Reshaping a minibinder for the flagellar protein FlgN

The target is bacterial FlgN: MNILVEVSLGELVDKISILRLKMIHIKDPSKVKAATKEENILYGSLKALNLENIEDHLEKLQKINAKLWKIEDDIRLKEKAKAFDDEFIKLARSVYVVNDERFKAKDSVNQAFGSNIVEVKSYEDYS

The starting binder, 78 residues long, is: GPEEDLVEQISSTRSPFAKAALLAIFLMENKGMSAKTAYEAAKAAFLPGKASPENFKELKKLFPSLSDEEIEKMLRSN

Computed backbone of the complex, before any changes:
């Protein structure tokens, strides 16, 4: 059984990019098969919208999410090695920075194609 | 606020190790915790990497002003 939920275009593109990274990096064939099935469904829905230059946005988000994938993997290795040093802290701070890039890239999709639902930052810069 | 910003950062993060790292930095910078104390609290909240009643209780102690939905958002798997 599947359900339908409304999400921003930026969120849809972001999720497709993450599924593509799972297909590249995960070794377990059953997990790859599940990610491939979900990517096919979501990408099919995106293609049906016939959005000009959407592949450029997908590529940009996939590059950003690849950075996050590496940072998160390096943090896991630091924890495994019990190496809680200045490098560990720099990796953690990099998550904030790259998540900001990711938010901006998702917002760029939403603005380019007039998404009815948009991402909102929770920062207190609205005073 | 800073707490809501942390919720968004953690909820956007897939790895429980990275979630713990983000929380530890927040605790050091915003709650005056030592690195050791902050990291141990952060590990208790997110490791071994799946949501549990104990993980929820730890986060609720750290963030009594956050709603239950915000706490659950931080614990959600991606």
């Amino acid at each position: 059984m599947n359900i339908l939920v409304e999400v921003s275009l930026g969120e849809l593109v972001d999720k497709i990019s993450i599924l593509r990274l799972k297909m590249i990096h995960i070794k377990d064939p059953s997990k790859v098969k599940a990610a491939t099935k979900e990517e096919n469904i979501l990408y099919g829905s995106l293609k049906a919208l016939n959005l000009e230059n959407i592949e450029d946005h997908l590529e940009k988000l996939q590059k950003i999410n690849a950075k996050l994938w590496k940072i998160e993997d390096d943090i896991r290795l630091k924890e495994k090695a019990k190496a809680f040093d200045d490098e560990f802290i720099k990796l953690a701070r990099s998550v904030y920075v790259v998540n900001d890039e990711r938010f901006k890239a998702k917002d760029s999709v939403n603005q380019a194609f007039g998404s009815n639902i948009v991402e909102v930052k929770s920062y207190e810069d609205y005073s | 606020g800073p707490e809501e910003d942390l919720v968004e950062q953690i909820s956007s993060t897939r790895s429980p190790f990275a979630k713990a790292a983000l929380l530890a930095i927040f605790l050091m910078e915003n709650k005056g915790m030592s690195a050791k104390t902050a990291y141990e609290a952060a590990k208790a909240a997110f490791l071994p990497g799946k949501a549990s009643p104990e993980n929820f209780k730890e986060l609720k102690k750290l963030f009594p002003s956050l709603s239950d939905e915000e706490i659950e958002k931080m614990l959600r798997s991606n």

The site is a mostly helical surface where the target's hydrophobic F88, I89, A92, V95 and Y96 lie among its polar E72, E79, R93 and N99. The binder covers it with its first three helices and adjoining loops. All structures and binding outcomes here are predictions from modeling, not measurements.

Each mutant is made from and compared with the template, the best design so far. Substitutions always refer to the binder.

Problem: How would L22W change the binder's engagement with the target?

Solution: It weakens predicted engagement. L22, in helix 2, rests against target V95 and Y96. With tryptophan the binder takes a different pose, and W22 meets target K33, T36 and K37. The ring is probably too large for leucine's place.

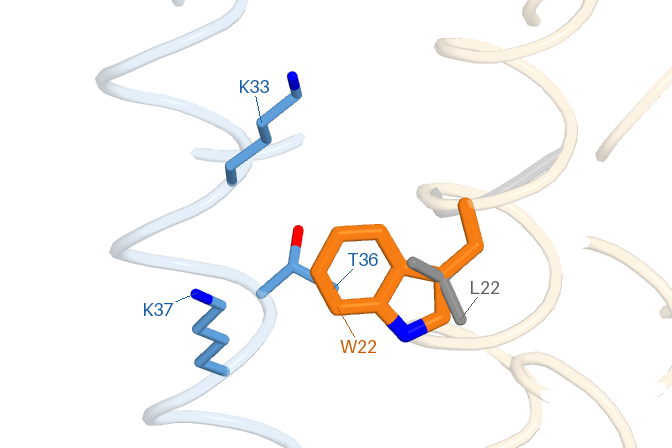
L22W near target K33, T36 and K37, with the old binder laid onto the new pose; old side chains are gray, new ones orange and target residues blue. Throughout, dashed lines are the polar contacts of just the one model drawn; the text counts only contacts that most of the models share.

Problem: Should I expect R14Y+L22D+E29Q to boost binding?

Solution: No, expect a steep decline. The model finds no reliable placement for this mutant. In the template, loop residue R14 pairs with target E72, L22 covers target V95 and Y96, and E29 in helix 2 pairs with target R93. Removing those charges and putting a carboxylate against a hydrophobic patch could all contribute.

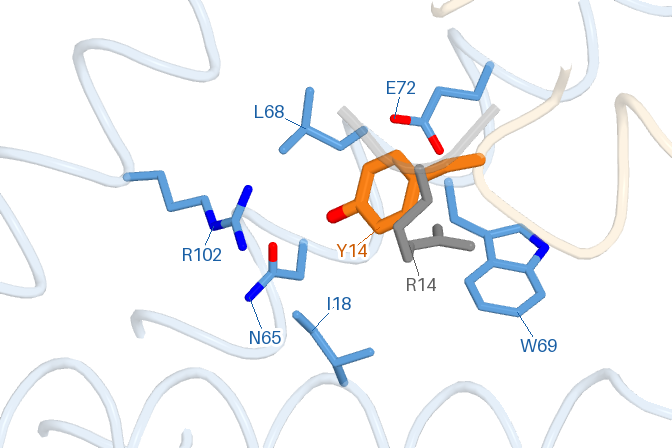
R14Y, laid onto the earlier pose, near target W69, E72 and R102.

Problem: Would you kindly tell me whether E8R+E29D is a gain or a loss for binding?

Solution: A predicted gain, and it becomes the template. E8, in helix 1, only grazes target S122, whereas R8 lies against target F103. The shorter D29 keeps the salt bridge to target R93, and binder M28 now reaches target I89. The added packing may explain the gain, but neither substitution is tested alone.

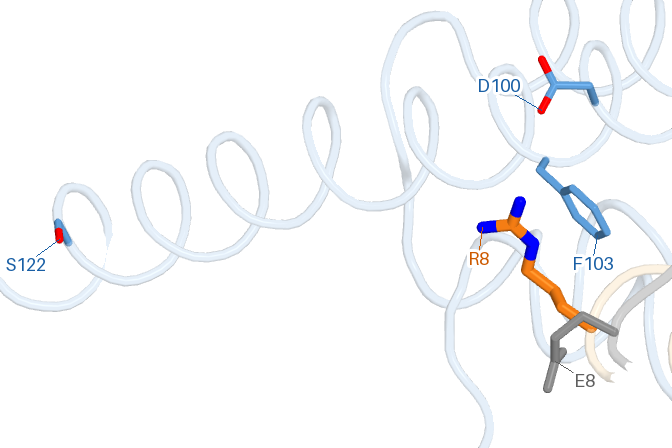
E8R near target D100, F103 and S122.

Problem: Could you give me your verdict on R8P+M28A+D29N: a help, a hindrance, or neither?

Solution: A large hindrance, by prediction. P8 gives up target F103, A28 in helix 2 falls short of target I89, and neutral N29 cannot form the salt bridge to target R93. Binder Q9 also loses its hydrogen bond to the backbone of target Y96. Proline may disturb helix 1, though the causes cannot be separated.

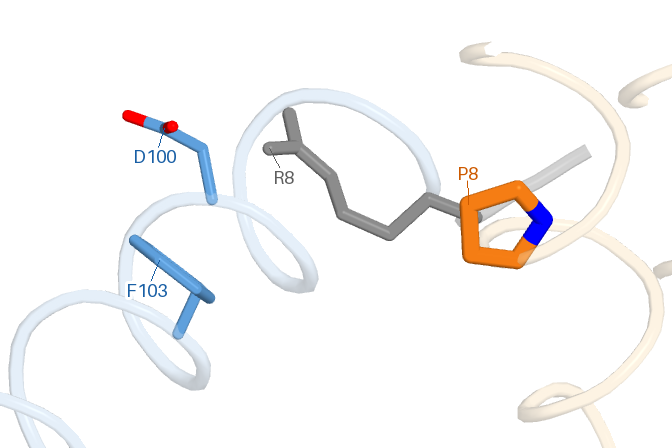
R8P near target D100 and F103.

Problem: Determine whether binding rises after F17L.

Solution: Yes, predicted binding rises, and F17L is carried forward. Leucine sits in helix 2 against target R76 and E79, just as phenylalanine does. Binder A21 and Y39 lose packing with target I75 and E79, respectively. The smaller side chain may fit more easily, but the contacts do not explain the gain.

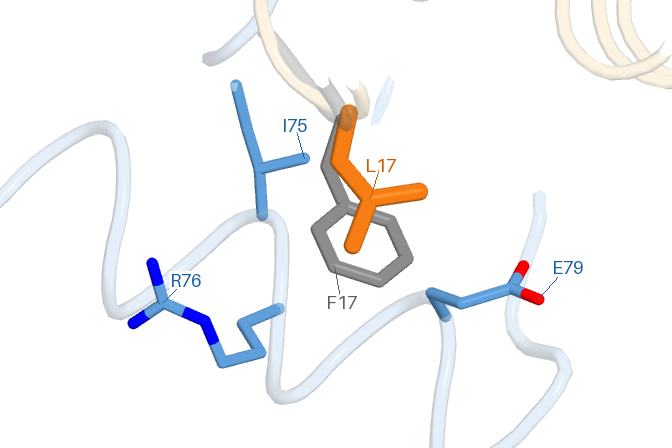
F17L near target I75, R76 and E79.

Problem: Will K43R let the binder engage the target more strongly?

Solution: No, about as strongly in the model, so K43 stays. Both side chains extend from helix 3 to form a salt bridge with target E79, and both lie near the like charge of target K82. Either cation seems to serve.

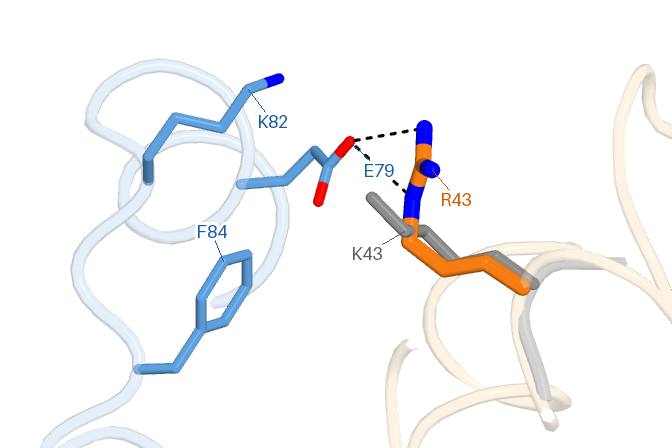
K43R near target E79, K82 and F84.

Problem: How would L6V change engagement with the target?

Solution: It weakens predicted engagement. Neither residue at this helix 1 position touches the target consistently, so contacts offer no explanation. Valine's lower helix propensity is one possible cause.

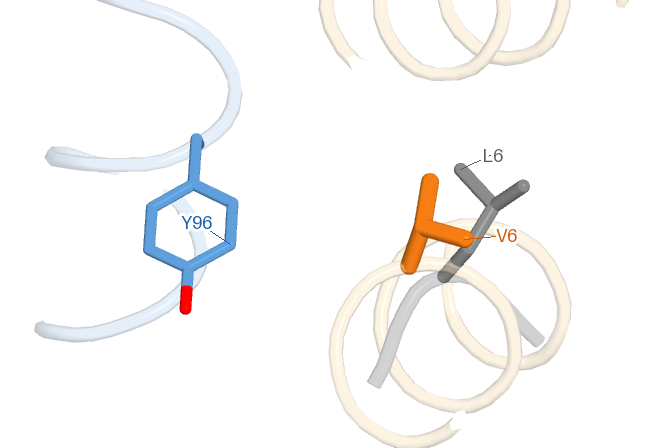
L6V near target Y96.

Problem: Should I expect Q9R to boost binding?

Solution: No, expect a decline. Q9, in helix 1, hydrogen-bonds to target N99, D100 and the backbone of Y96, and leans on target F103. Arginine keeps contact with Y96 and forms a salt bridge to D100, but loses the rest, and binder contacts around target E72 rearrange. The compact amide apparently suits this polar cluster better than a long cation.

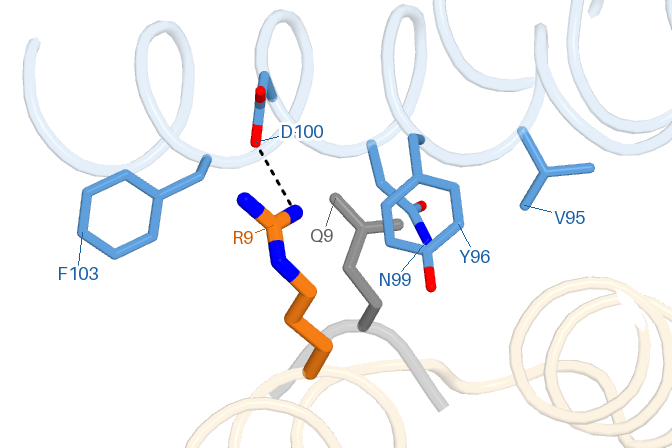
Q9R near target Y96, N99, D100 and F103.

Problem: Is I25V a gain or a loss for binding, in your view?

Solution: Seemingly a wash in the model, and I25 stays. From helix 2, isoleucine touches target I89, A92 and R93. Valine, a carbon smaller, loses only I89, a contact that appears dispensable from this position.

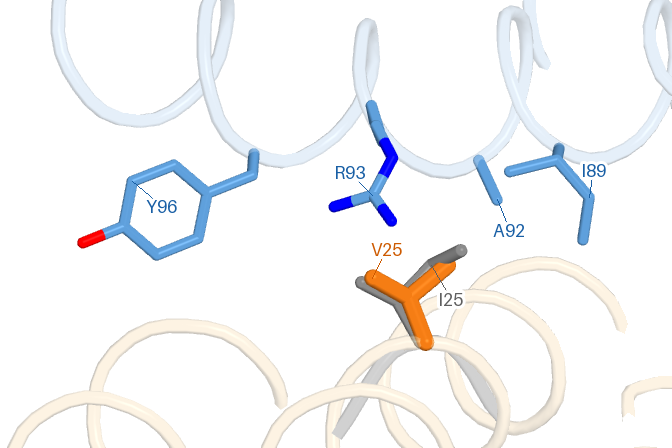
I25V near target I89, A92 and R93.

Problem: What is your verdict on Y39F: a help, a hindrance, or neither?

Solution: A predicted hindrance. Y39, in helix 3, nestles against target F84 and F88. Phenylalanine keeps these and adds target E79, while binder I25 slips off target I89. Since I25V loses that same contact harmlessly, the contacts leave the decline unexplained.

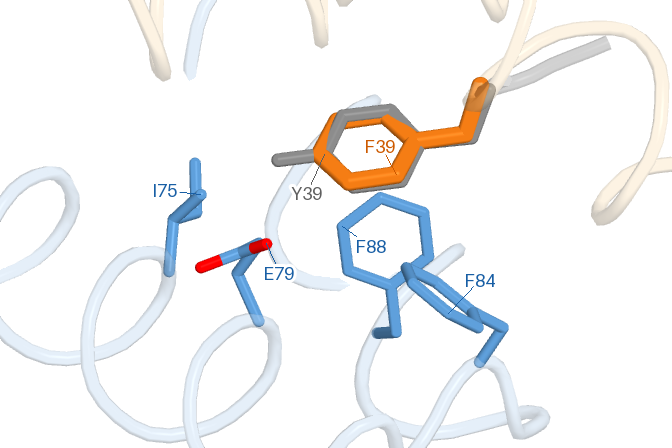
Y39F near target E79, F84 and F88.

Problem: Determine whether binding rises after M28I.

Solution: No, predicted binding falls. M28 lies against target I89, which isoleucine only brushes. New packing by binder L17 and Y39 does not compensate. Methionine's long, flexible chain probably spans a gap that a shorter, branched one cannot.

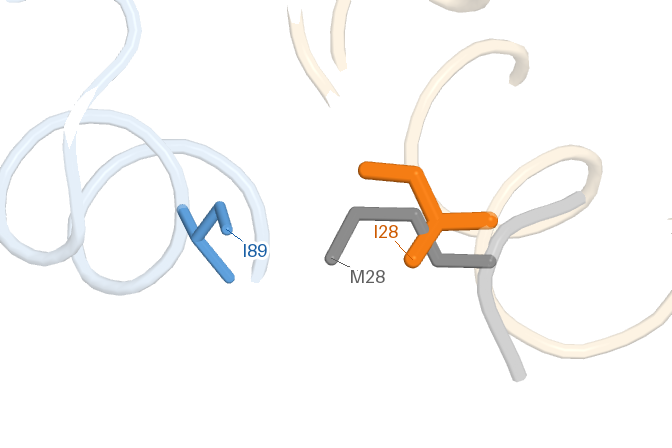
M28I near target I89.

Problem: Will S12N+T13A+R14A let the binder engage the target more strongly?

Solution: Yes, more strongly by prediction, and this becomes the template. At the end of helix 1, N12 keeps serine's contacts with target R102 and F103 and adds hydrogen bonds to target N99 and K106. In the loop, A13 gives up threonine's hydrogen bond to N99, and A14 removes a positive charge that in the preceding template sits near target K22.

The pose shifts: binder S15 now hydrogen-bonds to target E72, and R8 leaves target F103 and pairs with target D100. Richer hydrogen bonding and reduced repulsion are both plausible causes.

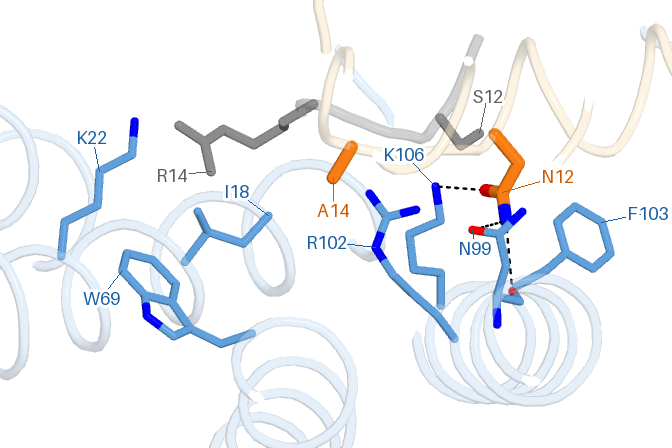
S12N and R14A near target K22, N99, R102 and K106.

Problem: How would I25V+E54K change engagement with the target?

Solution: Predicted engagement is about unchanged, and the template stands. V25 touches target A92 and R93, as I25 does. Position 54, in helix 4, makes no lasting target contact with either charge, which probably explains why the reversal is tolerated.

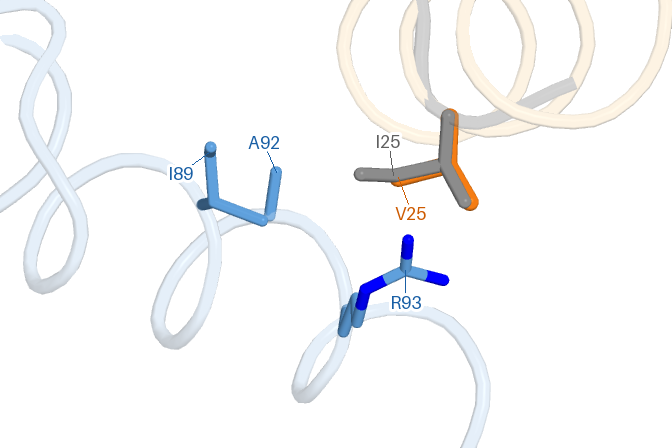
I25V near target I89, A92 and R93.

Problem: Should I expect L17D+A21L+Y39K to boost binding?

Solution: No, expect a sharp decline. The model cannot place this mutant with confidence. In the template, L17 meets target E72, I75 and R76, A21 in helix 2 fits against target A92 and V95, and Y39 covers target I75, E79, F84 and F88. Charges at 17 and 39 and crowding at 21 could each spoil this largely hydrophobic core.

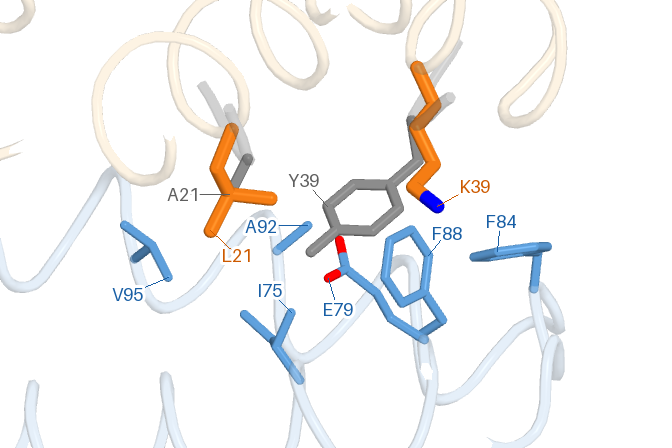
Y39K and A21L near target F84, F88, A92 and V95.

Problem: Would you tell me whether R8E+N12A is a gain or a loss?

Solution: A predicted loss. E8 forfeits the salt bridge to target D100, and A12 keeps only its backbone hydrogen bond to target R102. Binder D5 and Q9 also lose hydrogen bonds to target Y96. Helix 1 seems to loosen, though the blame cannot be assigned to either substitution.

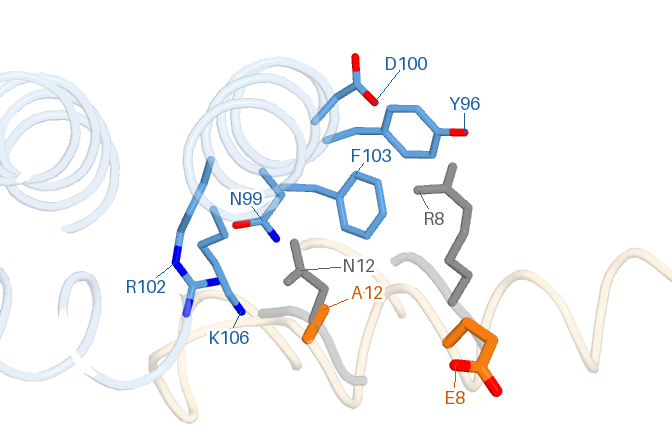
N12A and R8E near target N99, D100, R102 and K106.

Problem: Could you give me your verdict on R8E+A21S+D29N?

Solution: A major hindrance in the model. The salt bridges to target D100 and R93 disappear, E8 moves against target Y123, and binder D5 and Q9 again lose hydrogen bonds to target Y96. S21 still touches target A92 and V95, but brings a hydroxyl to a nonpolar spot. Lost charge pairing and poorly satisfied polarity may add up.

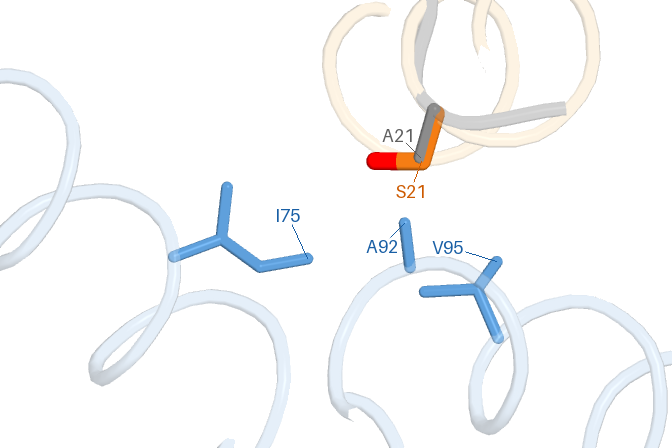
A21S near target I75, A92 and V95.

Problem: Determine whether binding rises after Y39F on the present template.

Solution: No, predicted binding stays about flat, and Y39 is kept. Phenylalanine preserves the packing with target I75, E79, F84 and F88 and loses only the hydrogen bond to E79. The ring seems to matter more than the hydroxyl here, although the earlier decline with Y39F shows that the result depends on the template.

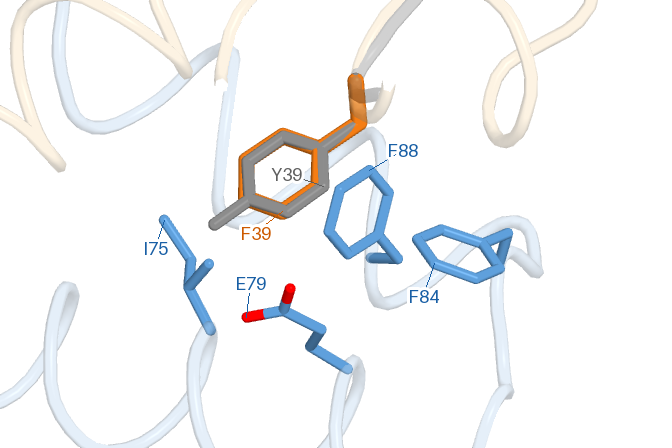
Y39F near target I75, E79, F84 and F88.

The best design combines E8R+S12N+T13A+R14A+F17L+E29D. It has a confidently modeled interface and is predicted to bind far better than the start: GPEEDLVRQISNAASPLAKAALLAIFLMDNKGMSAKTAYEAAKAAFLPGKASPENFKELKKLFPSLSDEEIEKMLRSN

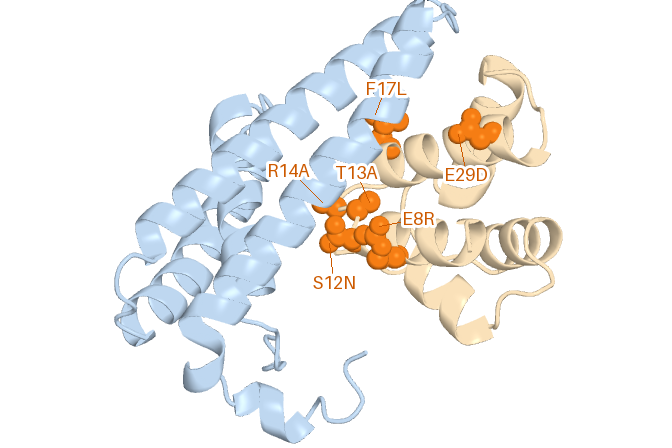
The final complex, with the target pale blue, the binder pale orange and side chains that differ from the start as orange spheres.

What does FlgN want from a binder? The predictions favor a closely fitted hydrophobic core: leucine at 17 against target I75 and R76, alanine at 21 and leucine at 22 over target A92, V95 and Y96, isoleucine or valine at 25, methionine at 28 reaching target I89, and an aromatic ring, most safely tyrosine, at 39 against target F84 and F88.

Around that core they favor amides at 9 and 12 bonding to target N99, arginine at 8 for target D100, an acid at 29 for target R93, and lysine or arginine at 43 for target E79. They disfavor tryptophan at 22, arginine at 9, isoleucine at 28 and valine at 6. On the weaker evidence of combined substitutions, they also argue against charges in the core, proline or glutamate at 8, and a neutral residue at 29.